Q: Which surface of the target does this binder cover? The target is nuclear transport factor 2 from perching birds (Passeriformes), and the binder is an 88-residue minibinder.

Target: MGDKPIWEQIGSSFVQHYYQLFDADRTQLGAIYIDASCLTWEGQQFQGKAAIVEKLTSLPFQKIQHSITAQDHQPTPDSCILSMVVGQLKADEDPIMGFHQIFLLKNINDAWVCTNDMFRLALHNFG

Starting binder: SGEAARLEREIAETRARIARGTAHARAVVERMIGFKRQLMAIGGDSPSPEAQRVRRQLAQAREELRQAVEHIRRLSEELQRLKRELAQ

A model of the two together, with the target as the first chain:
């Protein structure tokens, strides 16, 4: 066991895998969501795995790279993990933009899945 | 005091400018996304005059976004300076 709490280990591993998969091939993100999952993307809601993956794959870019500036993880009273990410992204030749993202992770059948996902661009928080 | 009240007004004005700048930057992002979708529908590598026109519009939107973000950054620095002065 490392020096970090288990929820930090699980949360950071999930977040690293999420952006690695997102940046490499976001059509494969369906494995991390379930039919009960909800995504709020810039204030618009998408319910269920199929709608979430459709939204993410419809985003108009060919290349993207996420860079994590900071992350925080908390266990919840009901054994989920709340993960918050602050970072920057570069899509194609666009200027670098900041973002915030929150994930709620639940263990279902020995796999950690994302049941809630909230994303916003952070255009005033470059720093 | 009168100086404190003046600084509080300047802080409020700077916050308002940051809010307006952020709204502007979001509008530019939406336009940029729209041009990117248009270019994808035409064919991103297309040599057509239509594609070239959209590429110029996209380049302009990217530059506008760069400027808007830099403007917000400068206002944020000014806000911090004003807060430090008020704390004296």

A: Two binder helices lie across a patch made mostly of loops, including the target's C-terminal tail. The structures are computed, and every effect on binding is a prediction rather than a measurement.

Q: The first step is L65W. On the binder's second helix, Leu65 rests against target Pro95. What does tryptophan do?

A: It ranks far lower. The ring reaches target Met97 and Leu123 as well as Pro95, but may be too bulky for the space.

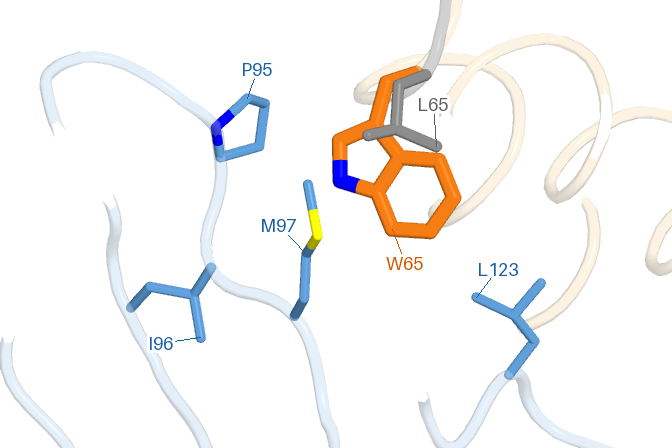
L65W near target Pro95, Met97 and Leu123, with the old side chain gray, the new one orange and target residues blue. Throughout, dashed lines are the polar contacts of just the one model drawn; the text goes by what most predictions agree on, which may be fewer bonds.

Q: On the binder's first helix, Met32 lies against target Asp94. What about M32K?

A: It is predicted to weaken binding greatly. Lysine keeps the contact and adds a salt bridge to Asp94, which perhaps fails to repay the cost of partly burying a charge.

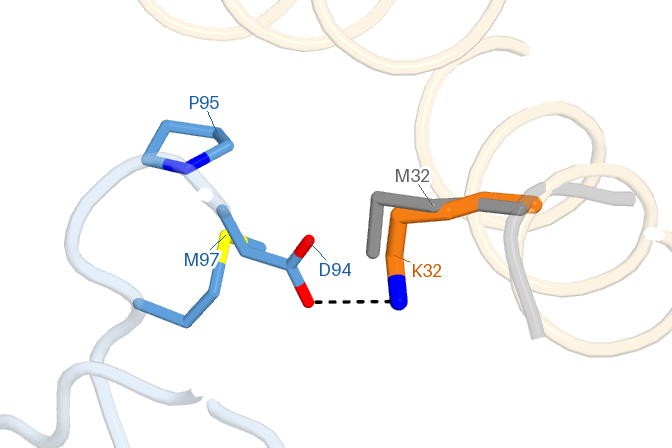
M32K beside target Asp94, Pro95 and Met97.

Q: Binder Arg26, on the first helix, forms a salt bridge with target Glu42, sits near Arg120, hydrogen-bonds to the Leu121 backbone and touches Leu123. How does R26Y fare?

A: Predicted affinity is higher, and this becomes the parent sequence. Tyrosine packs against target Leu121 and Leu123 and hydrogen-bonds to the backbone of both, while binder Arg73 gains contact with target Phe126. That fit, with relief from repulsion by Arg120, probably outweighs the lost salt bridge.

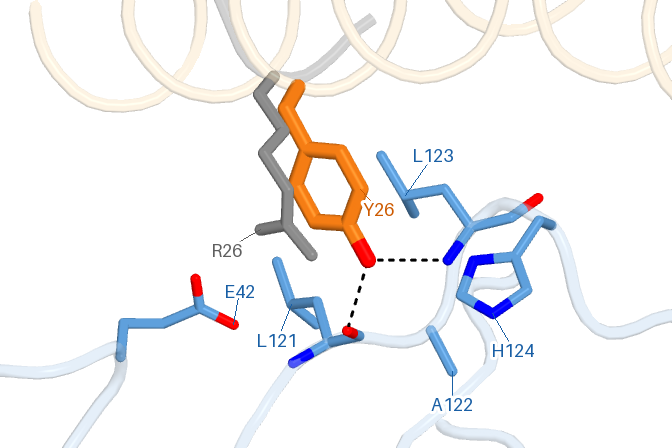
R26Y among target Glu42, Leu121 and Leu123.

Q: And M32R, replacing the methionine next to target Asp94?

A: It is predicted to destabilize the complex severely. No reliable bound arrangement emerges, so there are no contacts to explain why.

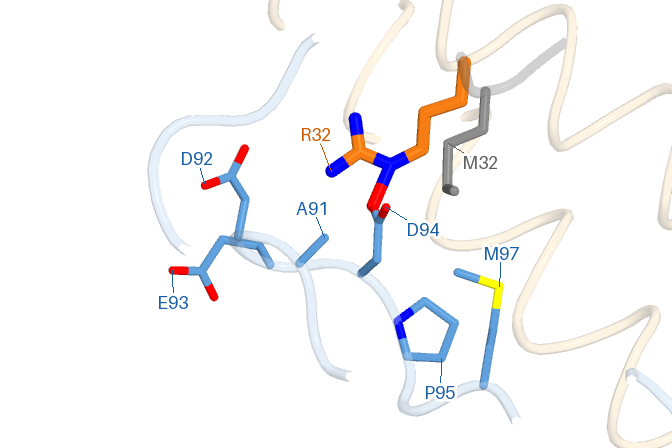
M32R with target Asp92, Asp94 and Met97.

Q: Y26V swaps out the tyrosine that meets target Leu121 and Leu123. What follows?

A: The variant ranks far lower, and its placement on the target is uncertain. Valine is probably too short to replace the ring, and it is less suited to helices.

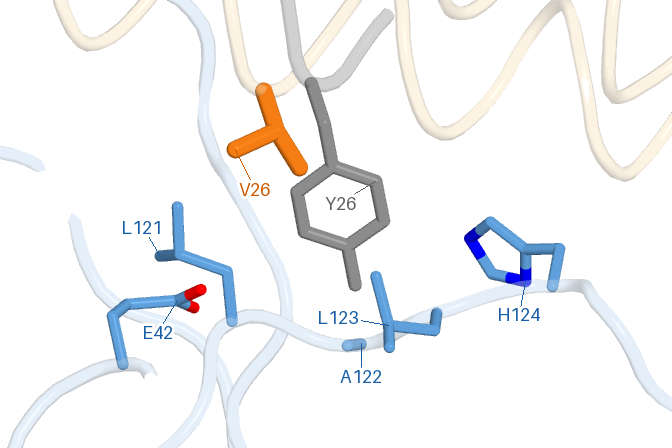
Y26V near target Leu121, Ala122 and Leu123.

Q: What if Y26E replaces that same tyrosine?

A: Predicted affinity is lower. Glutamate touches only target Leu123, without the backbone hydrogen bonds. Binder Ala25 and Arg73 also lose target Leu123 and Phe126, respectively. A charged group seems a poor match for these leucines.

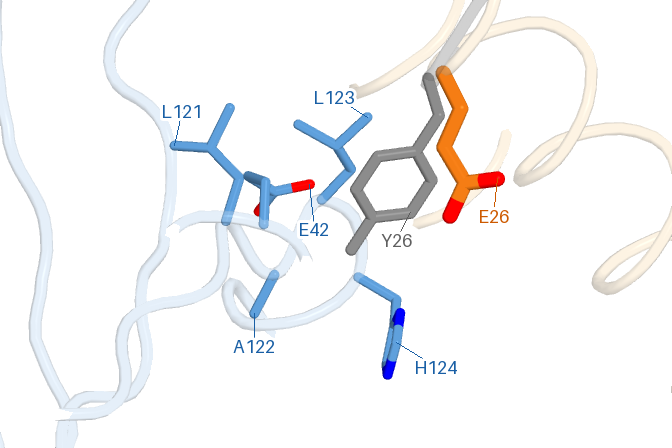
Y26E with target Glu42, Leu121 and Leu123.

Q: Y26F removes just the hydroxyl from that tyrosine. How does it compare?

A: It ranks lower, so Tyr26 stays. The ring still meets both target leucines, but the hydrogen bonds vanish, suggesting that the hydroxyl matters. Binder Val69 and Arg73 also part from target Phe126, and binder Lys36 stops packing against target Asp94.

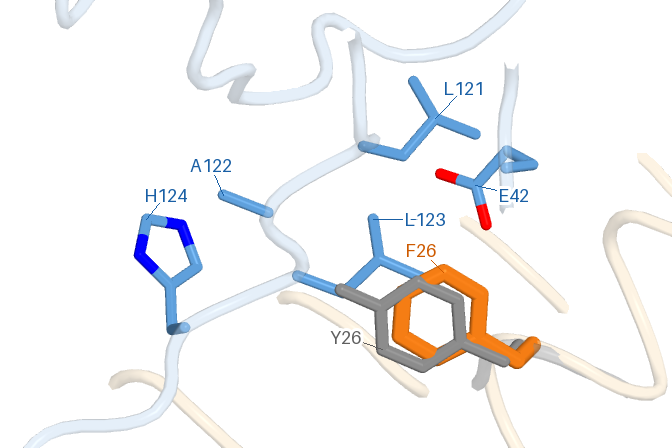
Y26F beside target Leu121 and Leu123.

Q: Arg62, on the binder's second helix, lies along target Glu93, Asp94 and Pro95, with a salt bridge to Asp94. What does R62F do?

A: It is predicted to weaken binding sharply. The model cannot place this variant with confidence; plausibly, an uncharged ring suits the acidic loop poorly.

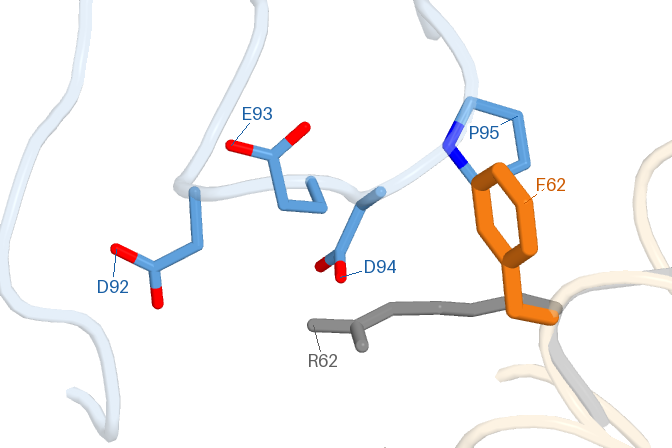
R62F by target Glu93, Asp94 and Pro95.

Q: On the same helix, binder Val69 touches target Phe126. What happens with V69Q?

A: This mutation is predicted to stabilize the complex and joins R26Y in the parent sequence. Glutamine hydrogen-bonds to the backbone of target Ile96, and binder Val29 gains contact with target Met97. These gains apparently outweigh the Phe126 contacts lost by binder positions 69 and 73.

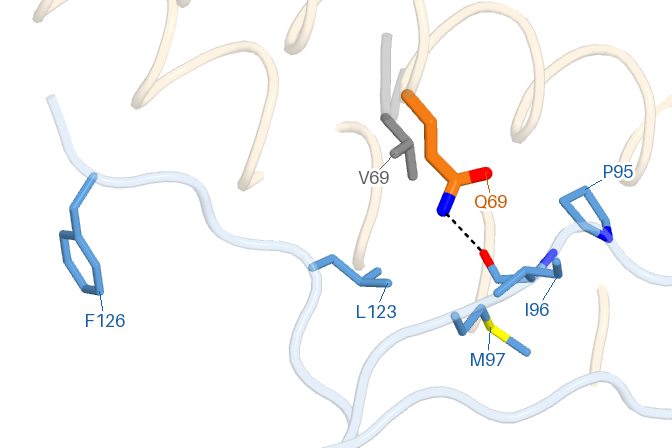
V69Q with target Ile96, Met97 and Phe126.

Q: How about M32L, at the methionine resting on target Asp94?

A: Predicted affinity is about the same, and the parent sequence keeps methionine. Leucine makes the same contact, so another aliphatic side chain appears acceptable.

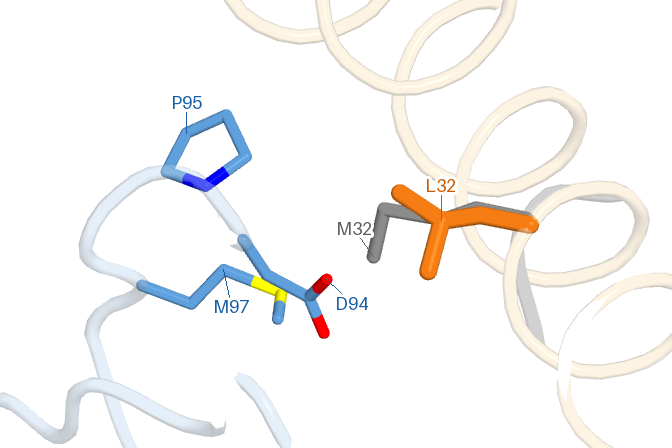
M32L near target Asp94, Pro95 and Met97.

Q: Binder Arg37, on the first helix, touches target Pro60 and sits near the similarly charged Lys55. What is the effect of R37P?

A: The design ranks lower. Proline still touches Pro60 and removes the repulsion, but binder Lys36 loses its hydrogen bond to the Pro60 backbone and its packing against target Asp94. Binder Met40 loses Pro60 too. Proline likely distorts the helix and shifts these neighbors.

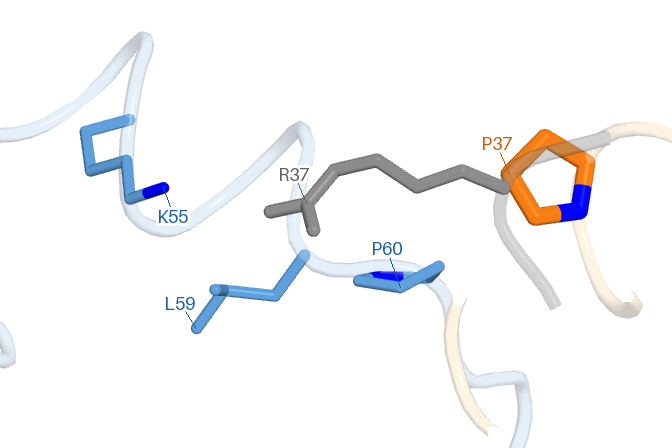
R37P alongside target Lys55, Leu59 and Pro60.

Q: Ile18, on the binder's first helix, only grazes target Asn125. What comes of I18Y?

A: The ranking hardly moves, and the mutation is not kept. Tyrosine brushes target His124, and binder Ile72 picks up target Phe126, with no evident benefit.

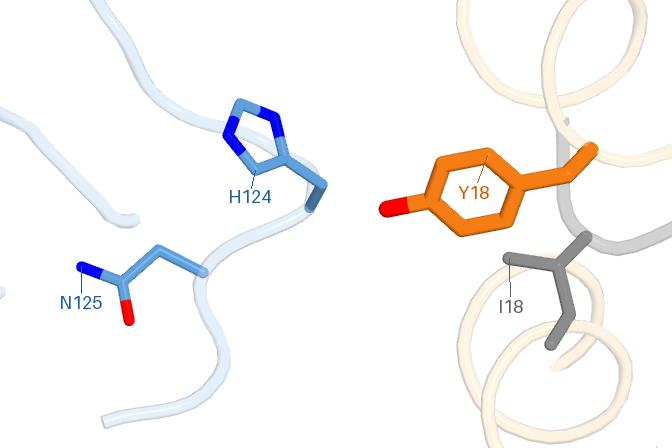
I18Y near target His124 and Asn125.

Q: And I18V, shortening that isoleucine near target Asn125?

A: Predicted binding is essentially unchanged, so isoleucine remains. Valine makes the same faint contact, suggesting that this position is peripheral.

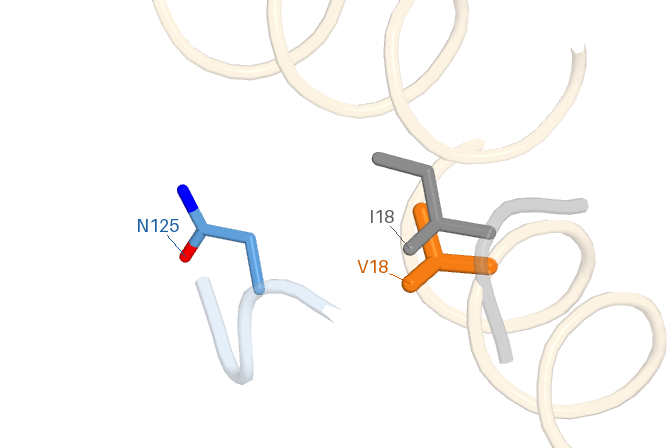
I18V with target Asn125.

Q: R62I replaces the arginine that spans target Glu93 to Pro95 and pairs with Asp94. Where does this step land?

A: It is predicted to destabilize the complex. Isoleucine keeps only Pro95, and binder Arg66 loses its own contact there. Binder Lys36 also gives up its hydrogen bond to target Pro60 and its packing against Asp94. Both replacements at 62 suggest that arginine's reach and charge matter.

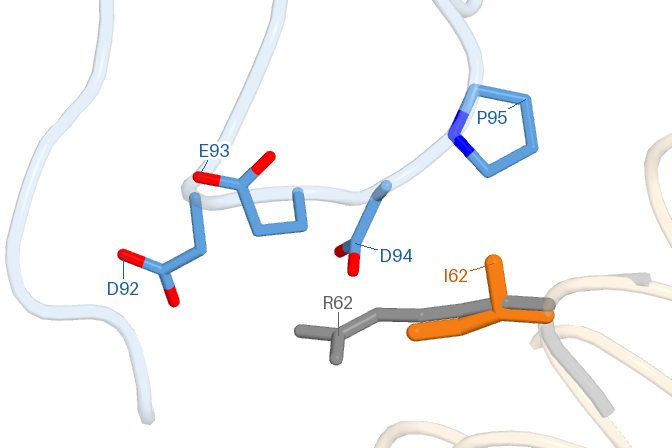
R62I beside target Glu93, Asp94 and Pro95.

Q: Binder Arg66, on the second helix, leans on target Pro95. What about R66S?

A: It ranks about level with the parent sequence, which is retained. Serine scarcely reaches Pro95, so that contact seems to contribute little.

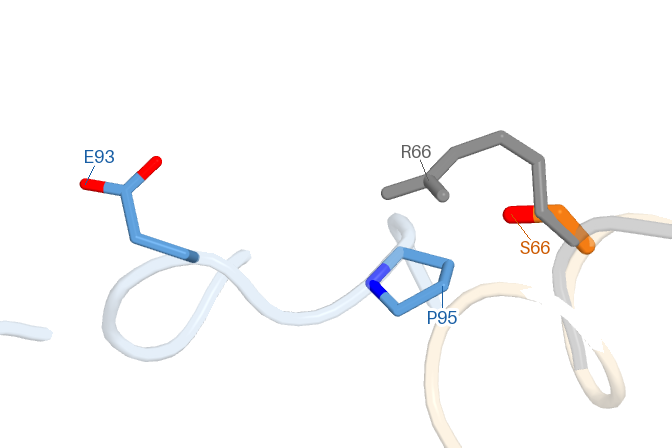
R66S near target Glu93 and Pro95.

Q: M32H puts histidine where methionine meets target Asp94. What is the result?

A: Predicted affinity is far lower. Histidine touches and hydrogen-bonds to Asp94, but binder Val29 and Lys36 lose their packing against target Met97 and Asp94, respectively. Together with lysine and arginine, it suggests that polar groups fit poorly here.

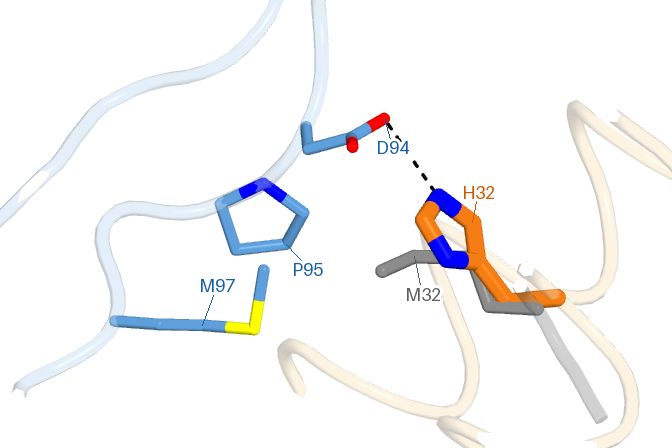
M32H with target Asp94, Pro95 and Met97.

Q: Ser76, on the binder's second helix, hydrogen-bonds to target Asn125. How does S76Y do?

A: Its rank is much the same, and it is not carried forward. Tyrosine loses the hydrogen bond and just skims target His124, so the bond is probably dispensable.

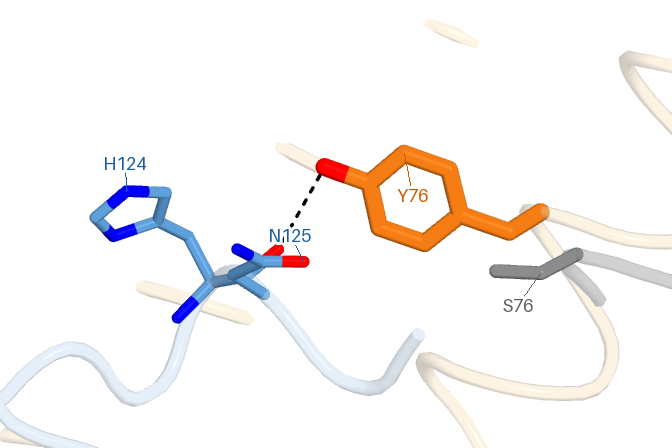
S76Y by target His124 and Asn125.

Q: Which design ranks highest overall?

A: The one carrying R26Y and V69Q. It ranks far higher than the start, and its interface is modeled with confidence.

Its sequence: SGEAARLEREIAETRARIARGTAHAYAVVERMIGFKRQLMAIGGDSPSPEAQRVRRQLAQAREELRQAQEHIRRLSEELQRLKRELAQ

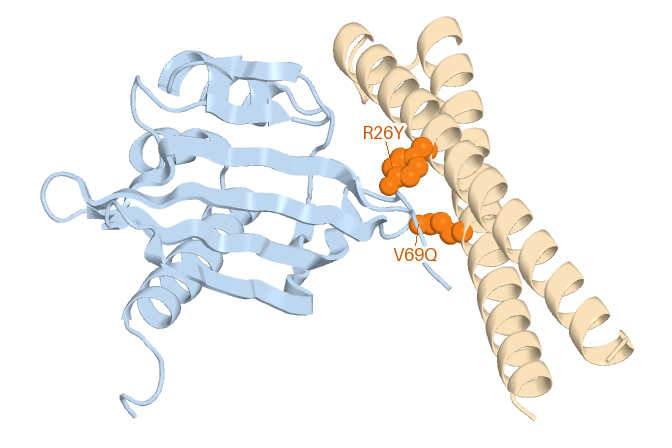
The whole complex, with the target pale blue, the binder pale orange and the R26Y and V69Q side chains as orange spheres.

Q: What does this target want from a binder?

A: The predictions favor side chains that hydrogen-bond to its backbone: binder Tyr26, whose ring also packs against target Leu121 and Leu123, and binder Gln69, which reaches target Ile96. At the acidic loop around target Asp94, they favor a long, positive Arg62 on the binder, but a nonpolar methionine or leucine at 32. Binder Lys36 links that loop with target Pro60, though no mutation tests it directly. Binder positions 18, 66 and 76 tolerate the changes tried.

They disfavor lysine, arginine or histidine at 32 despite the nearby acid, as well as tryptophan at 65, proline at 37, hydrophobic replacements at 62, and loss of the ring or hydroxyl at 26.